# Side-chain preferences of a nanobody against a YCII-related domain-containing protein

## The starting interface

The starting design was a nanobody whose three complementarity-determining regions (CDRs) lay across a helical surface and a neighbouring strand of its target, a YCII-related domain-containing protein.

Target sequence: MFIVTVTYTAPLEDVEPLRPAHGDWLKQQIARRTLLVAGRQKALTGGVYLAPQMPVEDLGRLLATDPYVVGGVADHTVTEFTPHLVVPGLEALTVYE

Starting design: DVQLVESGGGLVQPGGSLRLSCAASGFDFSIYVMSWFRQAPGKEREFIGAIRPHGGRTYYAVSEKGRFTISRDNSKNTLYLQMNSLRPEDTAVYYCAALLFNNPSENEEDFNYWGQGTLVTVSS

The predicted pose of the binder on its target:
Amino acid sequence: MFIVTVTYTAPLEDVEPLRPAHGDWLKQQIARRTLLVAGRQKALTGGVYLAPQMPVEDLGRLLATDPYVVGGVADHTVTEFTPHLVVPGLEALTVYE
Amino acid sequence: DVQLVESGGGLVQPGGSLRLSCAASGFDFSIYVMSWFRQAPGKEREFIGAIRPHGGRTYYAVSEKGRFTISRDNSKNTLYLQMNSLRPEDTAVYYCAALLFNNPSENEEDFNYWGQGTLVTVSS
Repeated sequence: MFIVTVTYTAPLEDVEPLRPAHGDWLKQQIARRTLLVAGRQKALTGGVYLAPQMPVEDLGRLLATDPYVVGGVADHTVTEFTPHLVVPGLEALTVYE
Repeated sequence: DVQLVESGGGLVQPGGSLRLSCAASGFDFSIYVMSWFRQAPGKEREFIGAIRPHGGRTYYAVSEKGRFTISRDNSKNTLYLQMNSLRPEDTAVYYCAALLFNNPSENEEDFNYWGQGTLVTVSS
């Protein structure tokens, strides 16, 4: 699985015009299950996505379409991890090697 | 298989110019941040700059004085470094590197792929 940290690289006044397109993009990824969770950082410095397991270059292609990246107002940092322990109801996320 | 191959290195006189190329294969070049590093004899590898995959926006090390220009041609899977006003202290092995995702890093440990390097010698 992947944690995607979104960091704004521009002032909020430059981010705000892109927010509607970014919101629509997020809804599409949630509906397609290419993202599982998306949230805003409390400090208003960016956001966080949780992505399911996929080929890492497929995630790269997906994230390259993010309106914040296309608009040049944010960068992504990605951490890959293996979910070994989950709460009841999320067992499908568990990966054992 | 992933390859990054630098070329265009050689001997050049002080004040001269040189253009380095990095040919990429085996991965989707168009979604990687591409970077140049260099390593002078007896020194650690140092970050020169990077270019984002989208929009072609560049980012340079704070120490860079504007003599170097990074560019890319996604249709040719090629990264470039234009070096002008070369000085003897620019003598180094120059490396290209690739980092997936739109987050330029100065830390060599973060990069997914590396070239073998090309030697640039600036000699009076």

Numbering runs sequentially along each chain and follows no antibody scheme. In CDR1, Asp28, Ile31 and Tyr32 met the target's helical residues Glu57, Gly60 and Arg61. In CDR2, Arg52 paired with target Asp75 and His54 rested on target Val70. CDR3 placed Leu100 and Phe101 on a hydrophobic patch around target Val56, then ran along the strand from target Ala74 to Thr77. Every structure and outcome described here reflects a predictive model's view of the interface, not a laboratory measurement.

## The strand and the segment before it

The first design carried N103R in CDR3, where the asparagine lay against target His76 and Thr77 and hydrogen-bonded to the latter. Next to the starting design, the variant was predicted to bind better, and it became the running best. Arg103 only grazed target Asp75, His76 and Thr77, while binder Arg57 gained a hydrogen bond to the backbone of target Val69. A positive charge near the target's aspartate may have helped, although such light contact leaves the reason uncertain.

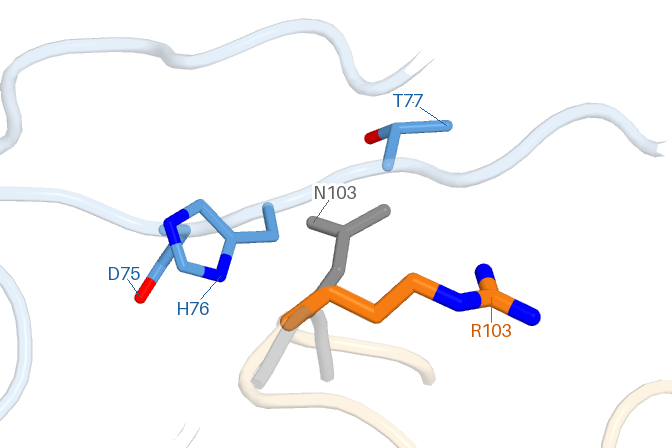
N103R is shown with the old side chain in gray, the new one in orange, and target Asp75, His76 and Thr77 in blue. The close-ups each come from a single predicted structure, whose polar contacts are dashed; the discussion ignores those that don't recur across predictions.

R57H replaced the CDR2 arginine that now bonded to the backbone of target Val69. Swapping in histidine was expected to leave an about equally good binder, and the edit was not kept. His57 merely brushed target Gly72, which suggests that the backbone bond contributed little.

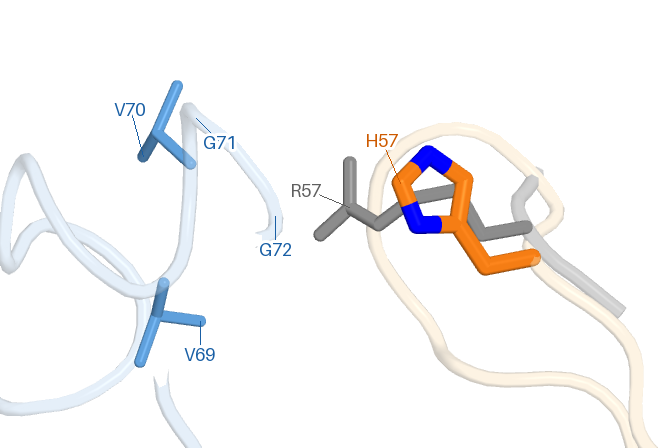
R57H is shown beside target Val69, Val70, Gly71 and Gly72.

## CDR1 at target Glu57

Y32N altered the CDR1 tyrosine that both leaned on target Glu57 and hydrogen-bonded to it. According to the structural model, the edit greatly decreased binding, and it was dropped. The binder could not be placed reliably, so no new contacts could be read. Asparagine is probably too short to supply the tyrosine's reach and surface.

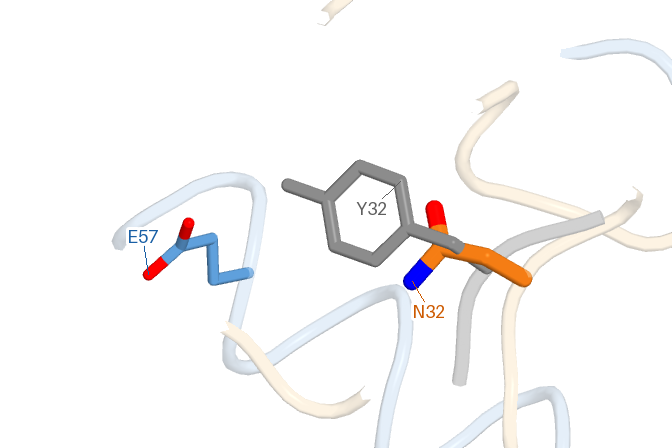
Y32N is shown with target Glu57.

Y32W exchanged the same tyrosine, with its bond and packing at target Glu57, for a larger ring. This variant was predicted to bind more weakly than the running best, so Tyr32 stayed. Trp32 kept the hydrogen bond but not the packing. Binder Asp28 and Arg103 gained contacts, but Arg57 and Pro104 lost theirs, and binder Asn102 lost its backbone bond to target His76. The bulkier ring may have shifted the binder along the strand.

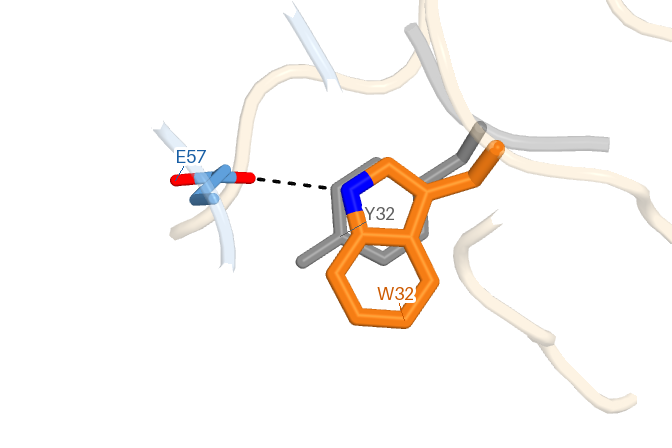
Y32W is shown beside target Glu57.

## Loop positions around the central patch

P104I changed the CDR3 proline that sat against target Asp75. Next to the running best, the variant was modelled as binding better, and the edit was carried forward with N103R. Ile104 itself scarcely reached the aspartate, but binder Arg103 now settled against target Asp75, His76 and Thr77. Removing proline's backbone constraint plausibly let the neighbouring residue approach the strand.

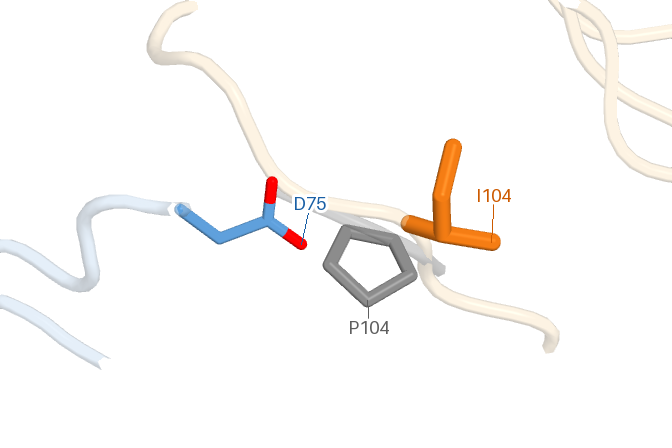
P104I is shown with target Asp75.

S30G removed a CDR1 side chain that had no lasting contact with the target. Swapping in glycine left predicted binding about the same, and the serine was retained. Gly30 likewise formed no stable contact, as befits a position outside the interface.

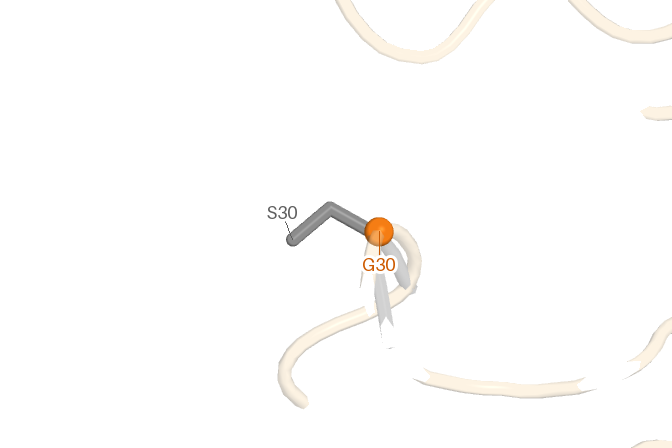
S30G is shown with no target residue near enough to be drawn.

P53I replaced a CDR2 proline that also made no consistent contact. According to the structural model, the edit increased binding, and it joined the running best. Ile53 nestled against target Ala64 and Val69, although binder Leu100 lost contact with target Glu57, and binder Arg103 with target Asp75 and Thr77. Covering this nonpolar helical surface with a branched aliphatic side chain apparently outweighed those losses.

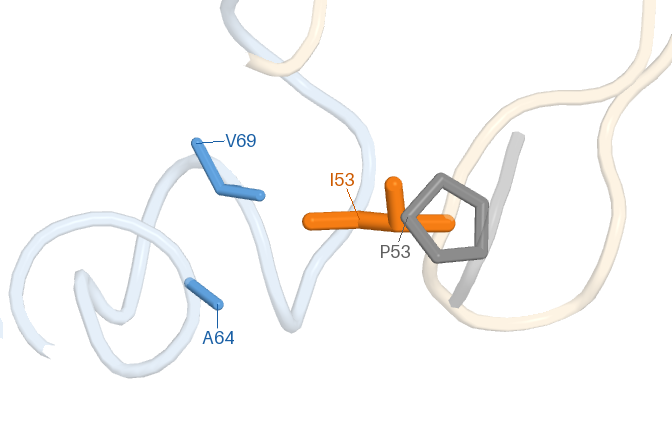
P53I is shown with target Ala64 and Val69.

## CDR1 and CDR2 across the helices and strand

H54Y changed the adjacent histidine, which by now bonded to the backbone of target Ala64 and rested on target Val69 and Val70. The variant was expected to bind on par with the running best, and it was not adopted. Tyr54 preserved these contacts and added packing against the alanine, so one polar ring seemed to stand in for another.

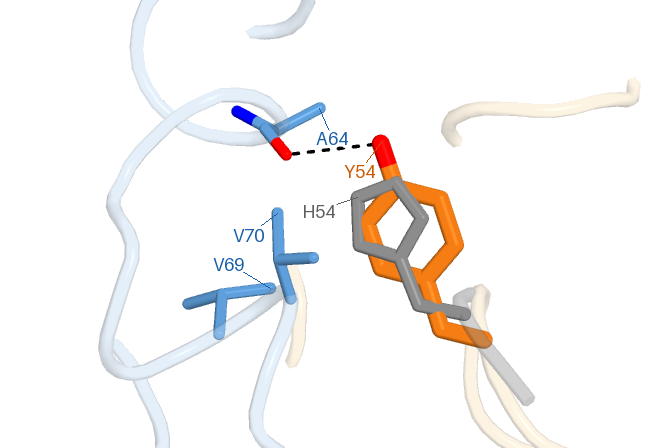
H54Y is shown with target Ala64, Val69 and Val70.

I31F put an aromatic ring in CDR1, where isoleucine lay across target Glu57, Gly60 and Arg61. Next to the running best, the variant was predicted to bind worse, and it was set aside. Phe31 touched target Arg61 and Ala64 but had left the glutamate and glycine. A glycine leaves a shallow hollow on a helix, which the ring probably fitted less well than isoleucine.

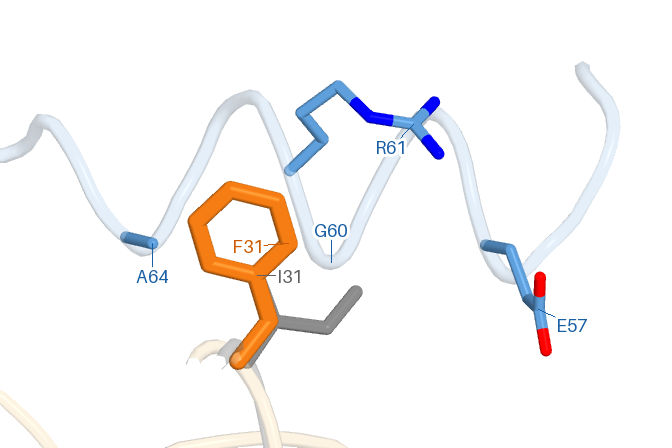
I31F is shown with target Glu57, Gly60, Arg61 and Ala64.

R52Y replaced the CDR2 arginine that formed a salt bridge with target Asp75. Swapping in tyrosine was expected to give a comparable binder, and the running best stood. Tyr52 only skimmed the aspartate, which lost its hydrogen bond from binder Asn102 but regained packing from binder Arg103. The salt bridge may have been worth little, as is common for charge pairs exposed to water.

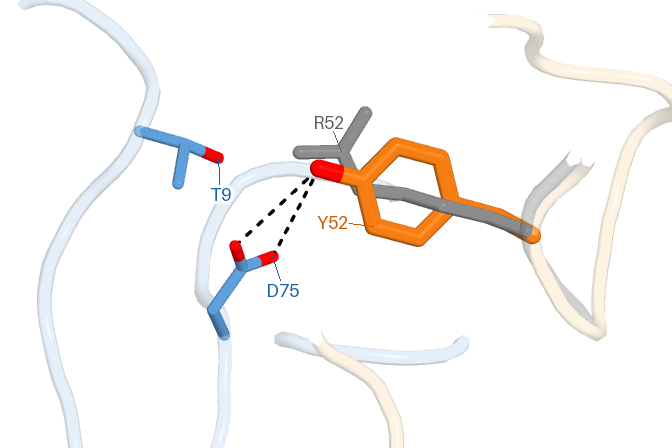
R52Y is shown with target Thr9 and Asp75.

I31Q introduced a flexible polar side chain in place of the isoleucine spanning target Glu57, Gly60 and Arg61. According to the structural model, it decreased binding, and it was not kept. Gln31 stayed against the glycine and arginine and bonded to the arginine's backbone, but no longer covered the glutamate. The added bond apparently did not compensate for isoleucine's nonpolar fit.

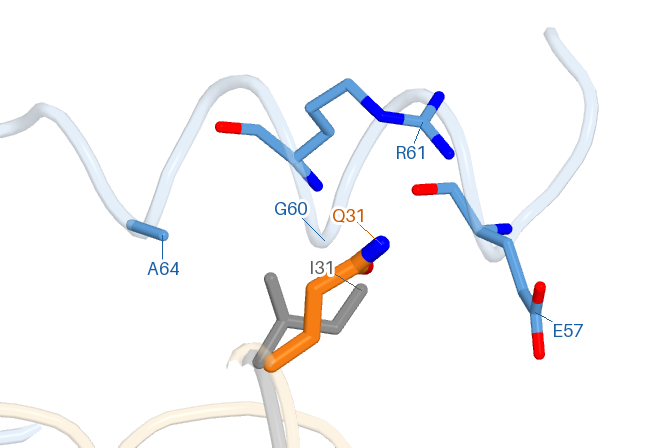
I31Q is shown beside target Glu57, Gly60, Arg61 and Ala64.

I31H exchanged the same helix-facing isoleucine for a small polar ring. The variant was predicted to show weaker binding than the running best, so Ile31 remained. Like phenylalanine, His31 lay on target Arg61 and Ala64. Every replacement at this position had given up target Glu57, pointing to isoleucine's shape as the likely requirement.

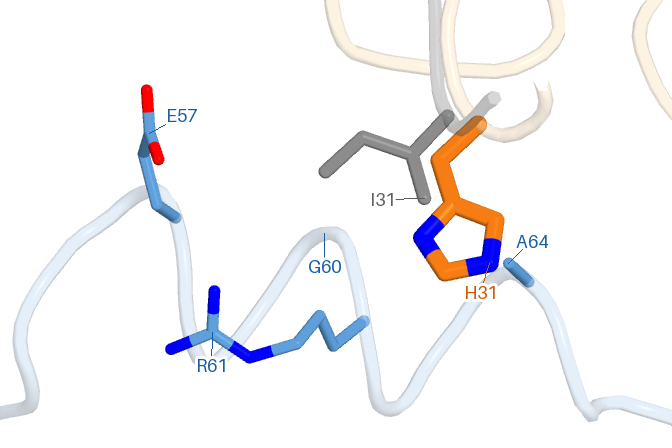
I31H is shown with target Glu57, Gly60, Arg61 and Ala64.

S30G recurred, now in a binder containing Ile53, with the serine still lacking a regular partner. Next to the running best, the variant was computed to bind about equally well, and it was again left out. The glycine did not engage the target, so the change in CDR2 appeared not to have made this position sensitive.

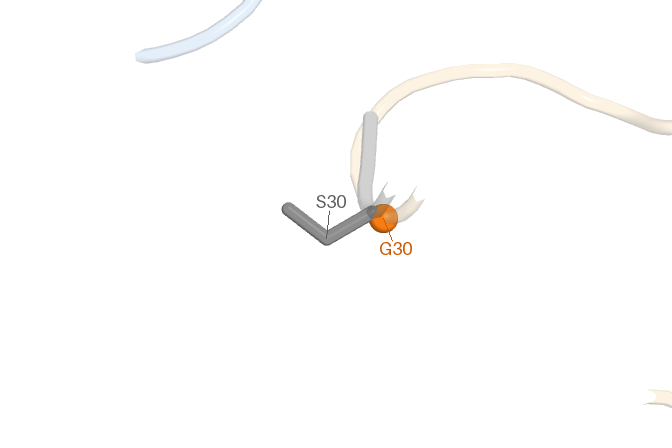
S30G is shown without target residues, none being close enough to draw.

H54V placed a short branched side chain where histidine bonded to the backbone of target Ala64 and touched target Val69 and Val70. Swapping in valine left predicted affinity much the same, and the histidine was kept. Of these contacts, Val54 retained only target Val70, while binder Arg57 gained a bond to the backbone of target Gly71. Either that bond compensated, or the histidine's contacts were dispensable.

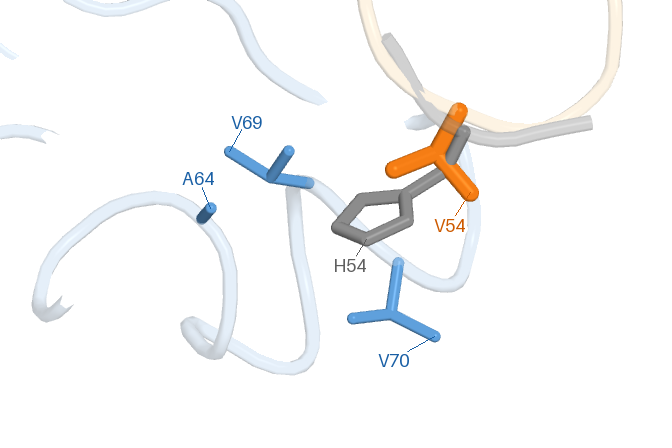
H54V is shown beside target Ala64, Val69 and Val70.

H54L substituted a longer aliphatic side chain for that histidine, with its backbone bond and its packing on the target's valines. According to the structural model, binding was essentially unaffected, and the running best did not change. Leu54 rested on target Ala64 alone. With no compensating contact this time, the position appeared simply tolerant.

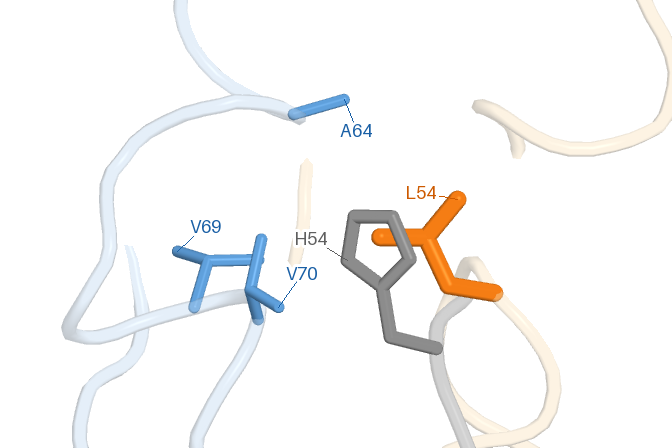
H54L is shown with target Ala64, Val69 and Val70.

## Polar contacts on the strand and helix

N102I altered the CDR3 asparagine that lay against target Val69 and hydrogen-bonded to target Asp75 and the backbone of target Ala74, while its main chain paired with that of target His76. The variant was expected to bind more weakly than the running best, and it was discarded. Ile102 kept the packing and main-chain pairing, but its side chain could form no hydrogen bonds. Binder Ile53 also lost target Val69, while binder Arg57 gained a bond to the backbone of target Val70. The missing amide was the likeliest cause.

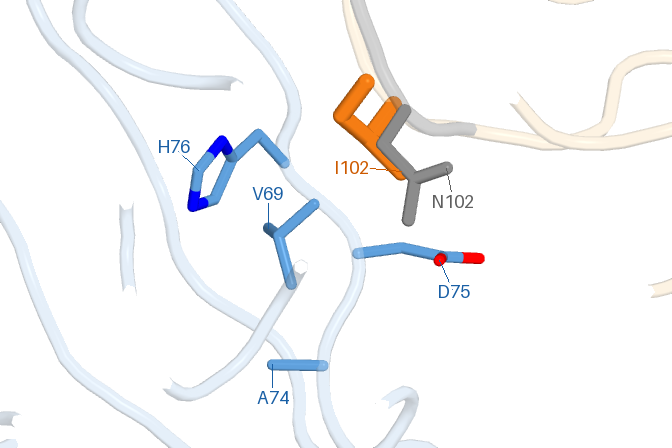
N102I is shown with target Val69, Ala74, Asp75 and His76.

D28E lengthened the CDR1 acid that formed a salt bridge with target Arg61. Next to the running best, the variant was predicted to bind about as well, and Asp28 was retained. Glu28 maintained the bridge, and binder Leu100 regained contact with target Glu57. The flexible arginine could probably accommodate either length.

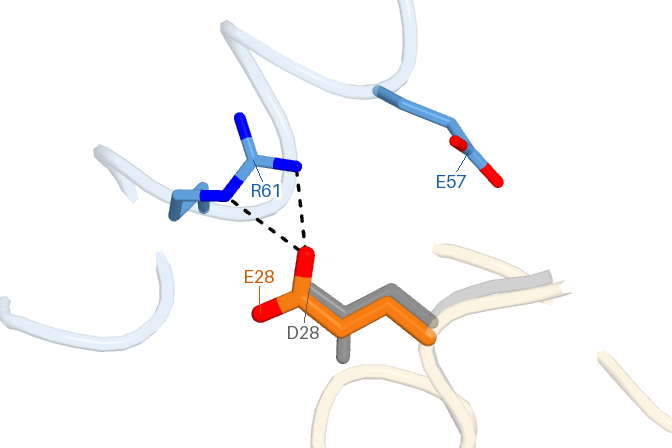
D28E is shown with target Glu57 and Arg61.

R52F put a nonpolar ring in place of the arginine paired with target Asp75. Swapping in phenylalanine was expected to leave a similarly good binder, and the edit was not taken up. Phe52 made only glancing contact with the aspartate, while binder Arg57 gained bonds to the backbone of target Val69 and Val70. As with tyrosine, the salt bridge seemed replaceable, perhaps because nearby contacts adjusted.

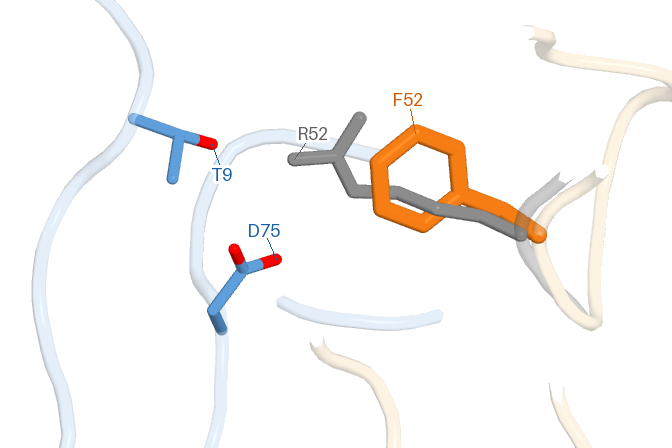
R52F is shown beside target Thr9 and Asp75.

## The interface as a whole

The best design overall combined N103R, P104I and P53I. It was predicted to bind far better than the starting design, and its interface was modelled with confidence.

Final design: DVQLVESGGGLVQPGGSLRLSCAASGFDFSIYVMSWFRQAPGKEREFIGAIRIHGGRTYYAVSEKGRFTISRDNSKNTLYLQMNSLRPEDTAVYYCAALLFNRISENEEDFNYWGQGTLVTVSS

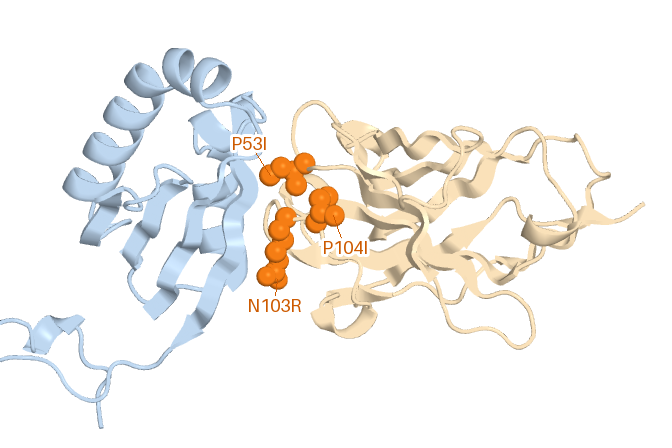
The final complex is shown with the target in pale blue, the binder in pale orange, and the side chains changed by P53I, N103R and P104I as orange spheres.

The predictions favoured a binder that held the helical surface and the strand together. On the helices, they favoured isoleucine at binder position 31 over target Glu57, Gly60 and Arg61, tyrosine at 32 to both cover and bond to target Glu57, and an aliphatic side chain such as isoleucine at 53 against target Ala64 and Val69. On the strand, they favoured the hydrogen-bonding amide of binder Asn102. Binder Phe101 lay among target Val56, Leu59, Gly60, Leu63 and Val78, with binder Leu100 alongside; this pair looked central, although neither was varied. Arginine at 103 and isoleucine at 104 were also preferred, but neither held a firm contact in the final complex, so their benefit may lie in charge or loop shape.

Binder positions 30, 52, 54 and 57 tolerated the replacements tried, and position 28 accepted either acid. The predictions weighed against aromatic or polar replacements for Ile31, a nonpolar replacement for Asn102, a bulkier ring at 32 and, most strongly, shortening Tyr32 to asparagine.